Researcher: The starting design is a 92-residue minibinder: SLSPSDQSRLALSQEMAEILKEWIEVLQDMLAAYEARAAAYEEKKRAGGGKLSPADQAEFDYTQNMVSITRAMIKGFREFLQWVQDLIAELQ

Its target is the nucleoid protein Hbs from Alphaproteobacteria: MNKDELIERVAVRSYLTRAEAFRAVEAVFATIGDAAIRGEAVSINRFGIFSVKSCSAREGRNPRTGERILICPTRKLVFRASRAMKDLLLGEERSDPIELDPR

Here is the predicted structure of the unmutated complex.
């Protein structure tokens, strides 16, 4: 499945035009990028985390908003899949979870 | 042969691999757009004697950050995709 197929499937499932679906997907990644510029991690529960490697931070401004932001002279974004996602794919034997009490 | 549980995990891993490939393609298109914007600012800077207006310089800096960040997202997803593909190979 390529990008065009992904965009088409999102559009169908969401009752969006193809253009609207494309913009929605791009907006997700652009939002993560804006957070990374601020030095903020973005965690997607049970999937993964986008984080910024520590560096000598300094203040700057987001040119789109004028908001004060932290700028690292040497910036590195890192994505890591969550433990939960990896456990799911590995089929790790689960401990009996603490569940709601059975009757 | 694979257990029903392993068959389900293989199918899920294959779907995850396809999703990651699709997301990488979206990010590659975004990267190309940011790279084109950065190149336009580089040309504007060269044509203006090595300087941009303060507003243009701020936008150029933002664009360069987004190039770097988008490349890092692609790298991270490629690494996760490789991990998933290795798992698929083990299950087959």
């Amino acid at each position: 499945m390529n990008k065009d197929e992904l965009i088409e499937r999102v559009a169908v499932r969401s009752y969006l035009t193809r253009a609207e679906a494309f913009r929605a997907v791009e907006a997700v990644f652009a939002t993560i990028g804006d957070a990374a510029i601020r030095g903020e991690a973005v965690s997607i529960n049970r999937f993964g985390i986008f984080s910024v490697k520590s560096c000598s931070a300094r203040e700057g401004r987001n040119p789109r908003t004028g908001e004060r932001i932290l700028i690292c002279p040497t910036r590195k974004l890192v994505f890591r899949a969550s433990r939960a996602m990896k456990d799911l794919l590995l089929g790790e034997e689960r401990s009996d979870p603490i569940e709601l009490d059975p009757r | 042969s694979l257990s029903p549980s392993d068959q389900s995990r293989l199918a899920l891993s294959q779907e995850m691999a396809e999703i990651l490939k699709e997301w990488i393609e979206v990010l590659q298109d975004m990267l190309a757009a940011y790279e084109a914007r950065a190149a336009a600012y580089e040309e504007k800077k060269r044509a203006g004697g090595g300087k941009l207006s303060p507003a243009d310089q701020a936008e150029f800096d933002y664009t360069q950050n987004m190039v770097s960040i988008t490349r890092a997202m692609i790298k991270g997803f490629r690494e996760f995709l490789q991990w998933v593909q290795d798992l698929i190979a083990e299950l087959q």

How does the binder sit?

Modeller: Two helices cover a largely hydrophobic surface. Binder Trp23, Met73 and Phe77 gather around target Phe29, while binder Arg9, Trp83 and Leu87 meet the patch around target Leu90. The structures and every verdict on binding come from computation, not measurement.

Researcher: Take S13L/L27I. Binder Ser13 grazes target Leu89, and binder Leu27 rests on target Phe29.

Modeller: Predicted binding is sharply reduced, and no reliable pose emerges. Isoleucine branches close to the backbone and may fit the ring poorly, though the added bulk at position 13 could also be responsible.

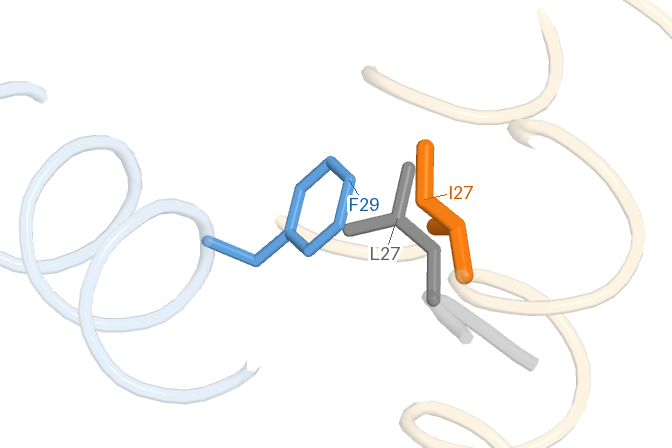
L27I beside target Phe29, with the old side chain gray, the new one orange and the target blue. The close-ups each come from a single predicted structure, whose polar contacts are dashed; the text counts only contacts that most of the models share.

Researcher: What about R9V/M16L/W83Y? Binder Arg9 touches target Leu90 and Gly91, binder Met16 target Phe47 and Met85, and binder Trp83 target Lys86, Leu89 and Leu90.

Modeller: This mutant is predicted to bind far more weakly, with its placement uncertain. All three swaps shorten a side chain's reach, which may leave the target's leucine-rich patch poorly covered.

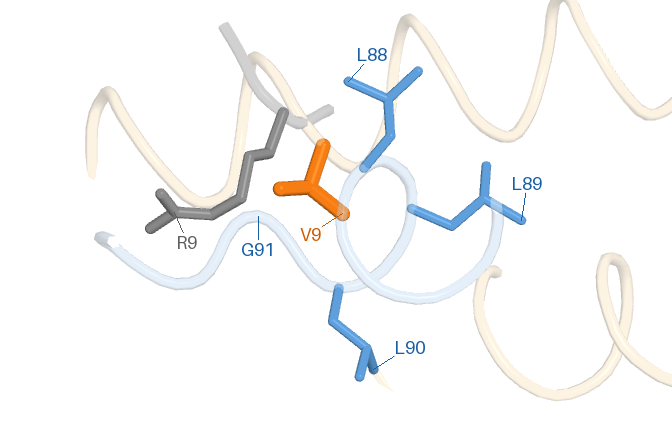
R9V with target Leu88, Leu89, Leu90 and Gly91.

Researcher: And S13A/N65Q/K75E? Besides the lightly engaged binder Ser13, it changes Asn65, which lies against target Ile37, and Lys75, which has no lasting contact.

Modeller: It is expected to hurt badly. There is no dependable pose, and the sparse original contacts don't explain so large a loss.

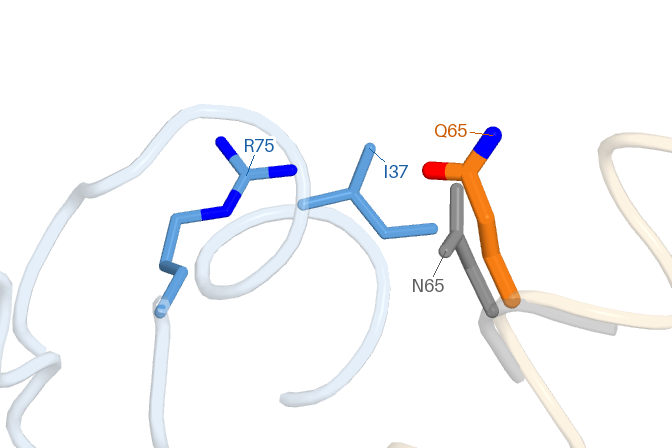
N65Q with target Ile37 and Arg75.

Researcher: S13Y/M30R/R37D also changes binder Ser13. Binder Met30 lies across target Glu26, Phe29 and Ala30, while binder Arg37 has no regular partner.

Modeller: Predicted binding is greatly reduced, with no settled arrangement. Arginine might seem suited to target Glu26, but it would also bring charge against a nonpolar surface. The other swaps may contribute.

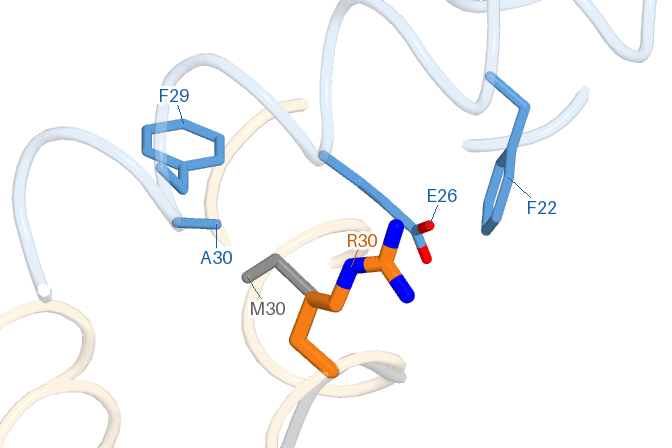
M30R laid onto the baseline pose, with target Phe22, Glu26, Phe29 and Ala30.

Researcher: How does M30R/F80W fare? Along with binder Met30, it replaces Phe80, which nestles against target Phe79, Ala81 and Met85.

Modeller: The pair is expected to hurt severely, and its contacts can't be assigned. The charge at position 30 is again suspect, and tryptophan may crowd the space phenylalanine fills.

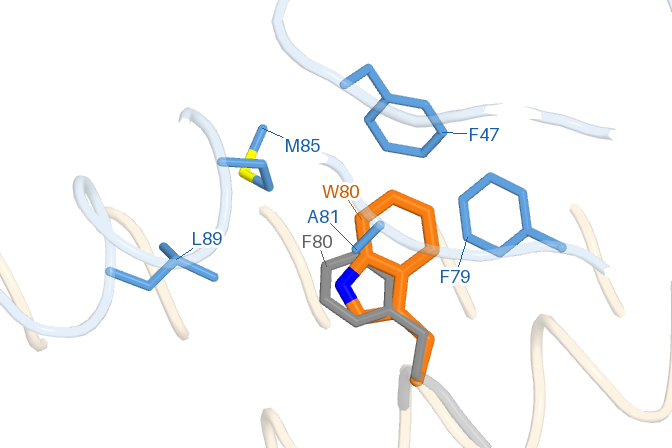
F80W laid onto the baseline pose, with target Phe47, Phe79, Ala81, Met85 and Leu89.

Researcher: M16I/M30W changes the binder methionines beside target Phe47 and Phe29, respectively, and keeps both sites hydrophobic.

Modeller: It is predicted to bind much more weakly and has no convincing pose. Shape probably matters: a branched chain or rigid ring may not follow the surface as flexible methionine can.

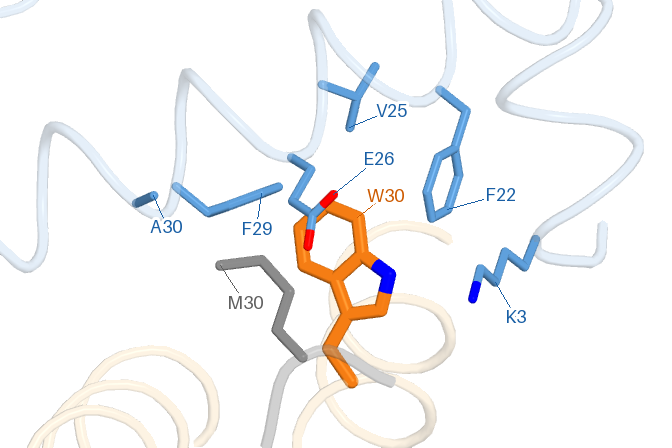
M30W with target Glu26, Phe29 and Ala30.

Researcher: Consider V26T/A72R. Binder Val26 touches target Val25 and Phe29, and binder Ala72 touches target Leu77.

Modeller: Predicted binding is reduced. The threonine meets target Glu26 instead of the hydrophobic pair. The arginine retains target Leu77 but presses against target Lys76, and binder Met73 loses target Phe50. Poorer packing and repulsion between positive charges are both plausible causes.

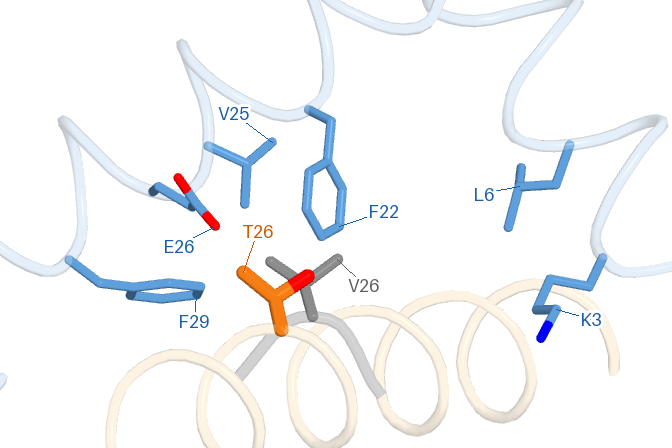
V26T with target Val25, Glu26 and Phe29.

Researcher: What happens with V26I/M30S? Both original residues border target Phe29.

Modeller: Predicted binding is strongly reduced, leaving no trustworthy pose. Small, polar serine probably can't cover what methionine did, although isoleucine's effect isn't separated from it.

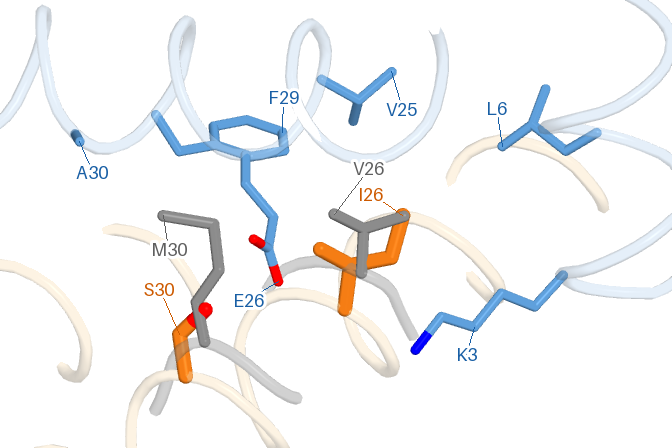
V26I/M30S with target Val25, Glu26, Phe29 and Ala30.

Researcher: And L12I/E25T/W83Y? Binder Leu12 and Trp83 share target Leu89, while binder Glu25 hydrogen-bonds to the backbone of target Lys3.

Modeller: These swaps are expected to hurt greatly, and the placement is unresolved. Isoleucine and threonine suit helices less well than the residues they replace, and tyrosine offers less surface than tryptophan. Either effect could matter.

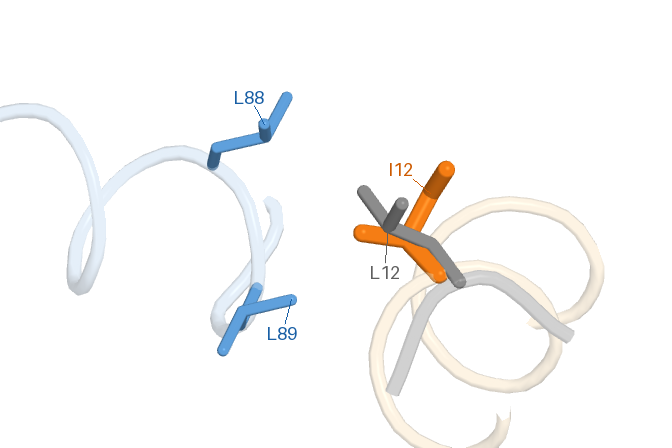
L12I laid onto the baseline pose, with target Leu88 and Leu89.

Researcher: In Y34F/F77K, binder Tyr34 starts out skimming target Ala30, and binder Phe77 sits among target Phe29, Phe47, Phe50 and Phe79.

Modeller: The mutant is predicted to bind far more weakly, so the start remains the baseline. No clear pose emerges, but burying lysine among aromatic rings without a countercharge is the likelier problem.

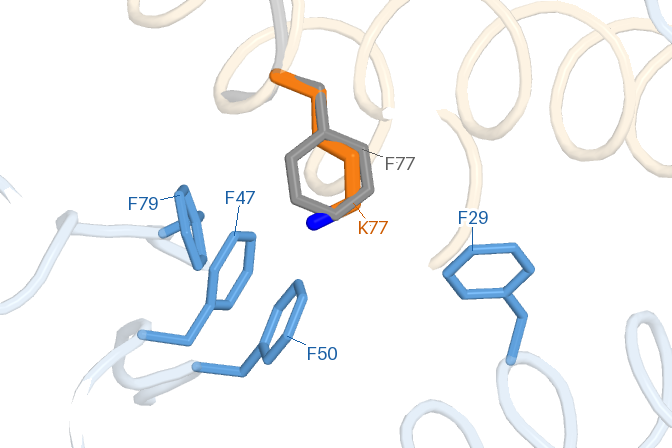
F77K laid onto the baseline pose, with target Phe29, Phe47, Phe50 and Phe79.

Researcher: What about E15L/K21N? Neither original residue consistently touches the target.

Modeller: Predicted binding is greatly improved, and this becomes the baseline. Binder Leu15 only brushes target Met1, and binder Asn21 has no stable partner, so the contacts don't account for the gain.

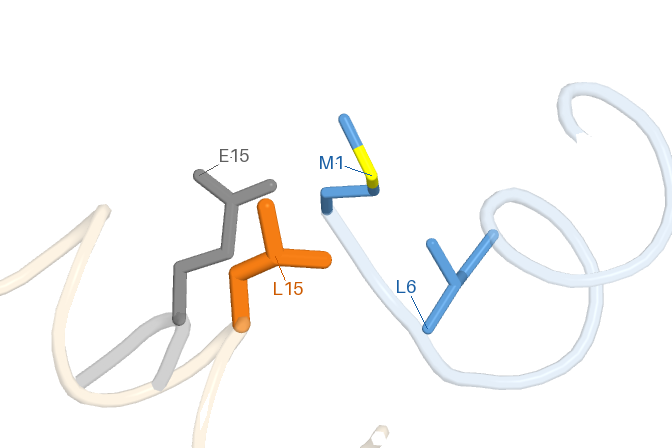
E15L with target Met1 and Leu6.

Researcher: L15E/W23F/V26F reverts the leucine near target Met1. Binder Trp23 touches target Phe29 and Phe47, and binder Val26 now meets target Phe22, Val25, Glu26 and Phe29.

Modeller: It is predicted to bind more tightly, and all three swaps carry forward. Both phenylalanines keep those partners and add target Leu6, with binder Phe26 also reaching target Ile7. Binder Glu15 forms a salt bridge with target Arg9. Fuller packing may outweigh the drawbacks: binder Glu18 and Glu22 now approach target Glu5, and binder Met30 loses target Ala30.

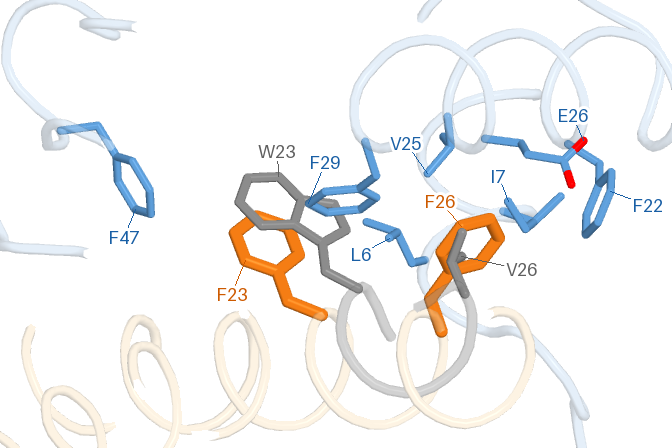
W23F/V26F with target Leu6, Ile7, Phe22, Val25, Phe29 and Phe47.

Researcher: Take R9A/Y62E. Binder Arg9 hydrogen-bonds to the backbone of target Leu90, while binder Tyr62 bonds to target Asp34 and leans on target Ile37.

Modeller: This is expected to hurt heavily, with no credible pose. Alanine can't make arginine's hydrogen bond, and glutamate may repel target Asp34, so two separate anchors could be weakened.

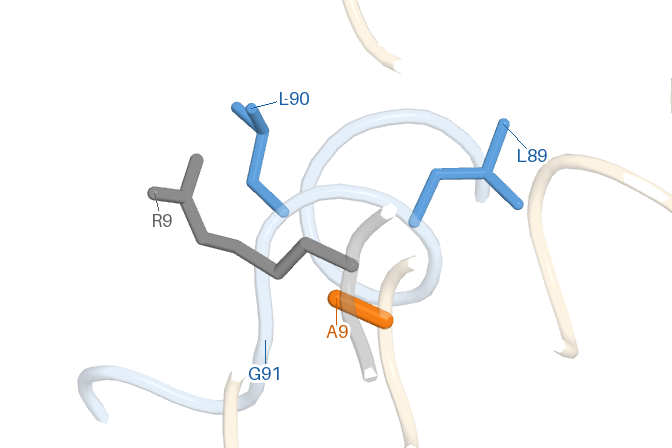
R9A with target Leu89, Leu90 and Gly91.

Researcher: And S5R/S8R/E22G? Neither serine has a lasting contact. Binder Glu22 lies against target Glu5 and Leu6 and forms a salt bridge with target Arg9.

Modeller: Predicted binding is improved, making this the baseline. Binder Arg5 hydrogen-bonds to the backbone of target Gly91, while binder Arg8 stays unengaged. Binder Gly22 makes a backbone-to-backbone hydrogen bond with target Met1, and binder Glu25 and Phe26 gain contacts with target Lys3. Removing glutamate may ease repulsion and let the target's N-terminus settle closer, though the new arginine contact could share the credit.

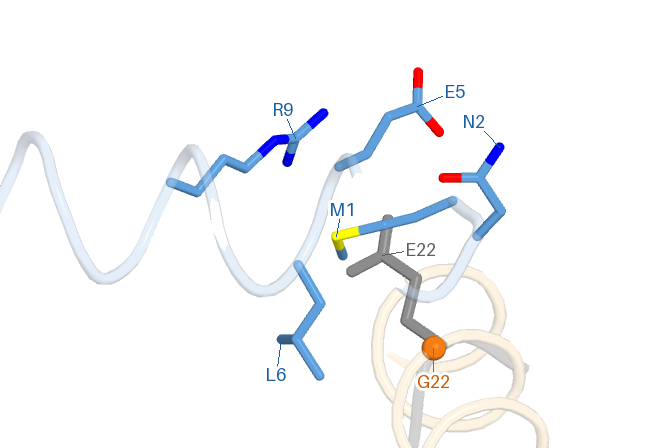
E22G with target Met1, Asn2, Glu5, Leu6 and Arg9.

Researcher: How about E15D/N21D/V84Y? The old residues only graze target Arg9, Met1 and Leu89, respectively.

Modeller: It is predicted to bind much more weakly, and its position is uncertain. The aspartates may destabilize the binder's first helix, or tyrosine may be too bulky beside target Leu89.

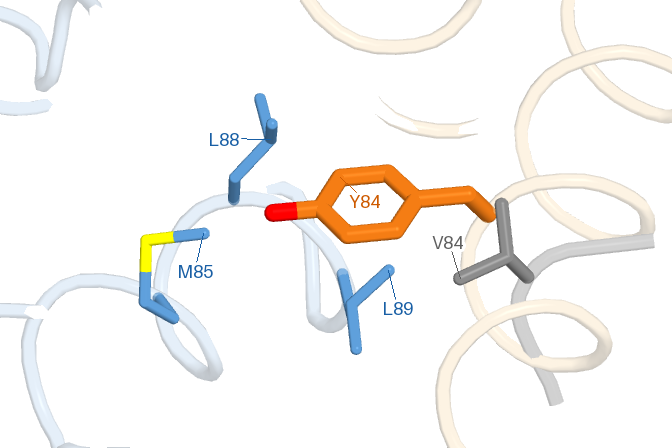
V84Y with target Met85, Leu88 and Leu89.

Researcher: Consider R9W/F23M/G76W. Binder Arg9 bonds to the backbone of target Leu89 and Leu90, binder Phe23 contacts target Leu6, Phe29 and Phe47, and binder Gly76 just reaches target Phe79.

Modeller: Predicted binding is sharply reduced, without a reliable complex to inspect. Lost hydrogen bonds, a missing aromatic ring and crowding at position 76 are all possible reasons.

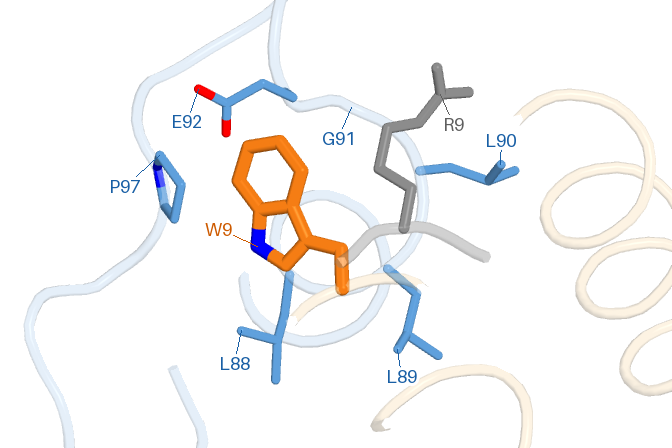
R9W with target Leu89, Leu90, Gly91 and Glu92.

Researcher: What of E18Y/G22N/E25Y? Binder Glu18 touches target Met1 and pairs with target Arg9, binder Gly22 bonds to target Met1, and binder Glu25 engages target Asn2 and Lys3.

Modeller: The combination is expected to hurt. All three new residues touch target Met1. Binder Tyr18 also hydrogen-bonds to target Glu5, and binder Asn22 meets target Leu6. These contacts apparently don't repay the lost salt bridge and backbone hydrogen bonds.

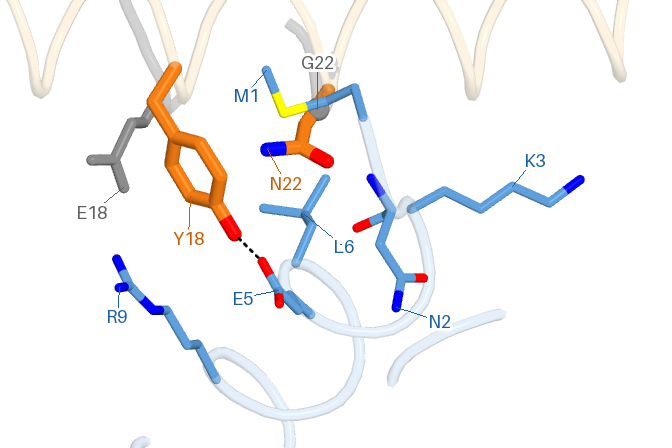
E18Y/G22N with target Met1, Glu5, Leu6 and Arg9.

Researcher: And G22A/A47K? Binder Gly22 has that backbone bond to target Met1, and binder Ala47 has no regular partner.

Modeller: Predicted binding is essentially unchanged, so the baseline stays. Binder Ala22 fits against target Met1, Asn2 and Leu6, binder Lys47 remains free, and binder Glu18 loses its salt bridge. The added packing may offset the lost polar contacts.

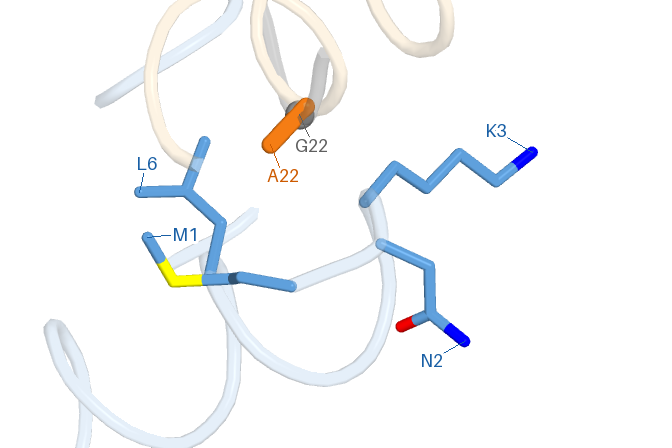
G22A with target Met1, Asn2, Lys3 and Leu6.

Researcher: Which design comes out best overall?

Modeller: The one carrying S5R/S8R/K21N/E22G/W23F/V26F. Its interface is confidently modelled, and it is predicted to bind far more tightly than the start.

Its sequence is: SLSPRDQRRLALSQEMAEILNGFIEFLQDMLAAYEARAAAYEEKKRAGGGKLSPADQAEFDYTQNMVSITRAMIKGFREFLQWVQDLIAELQ

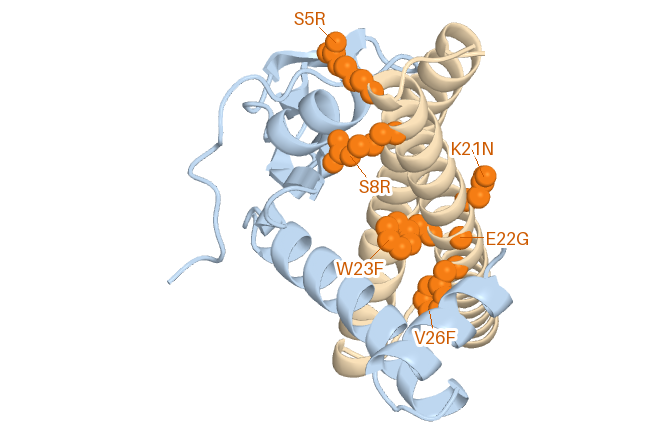
The final complex, with the target pale blue, the binder pale orange and side chains that differ from the start as orange spheres.

Researcher: What does this target want from a binder?

Modeller: The predictions favor a hydrophobic center around target Phe29, built from binder Phe23, Phe26 and Phe77 with Leu27, Met30 and Met73. Binder Leu12, Met16, Phe80, Trp83 and Leu87 extend that cover over the helix carrying target Met85 and Leu89.

At the edges, they favor binder Arg5, Arg9 and Glu25 bonding to the target's backbone, binder Tyr62 bonding to target Asp34, and a small residue, glycine or alanine, at binder position 22.

They argue against charge at binder positions 30 and 77, like charges facing target Glu5, Asp34 or Lys76, and shorter side chains over the target's leucine patch. Because the swaps all come in groups, each single-position preference remains an inference.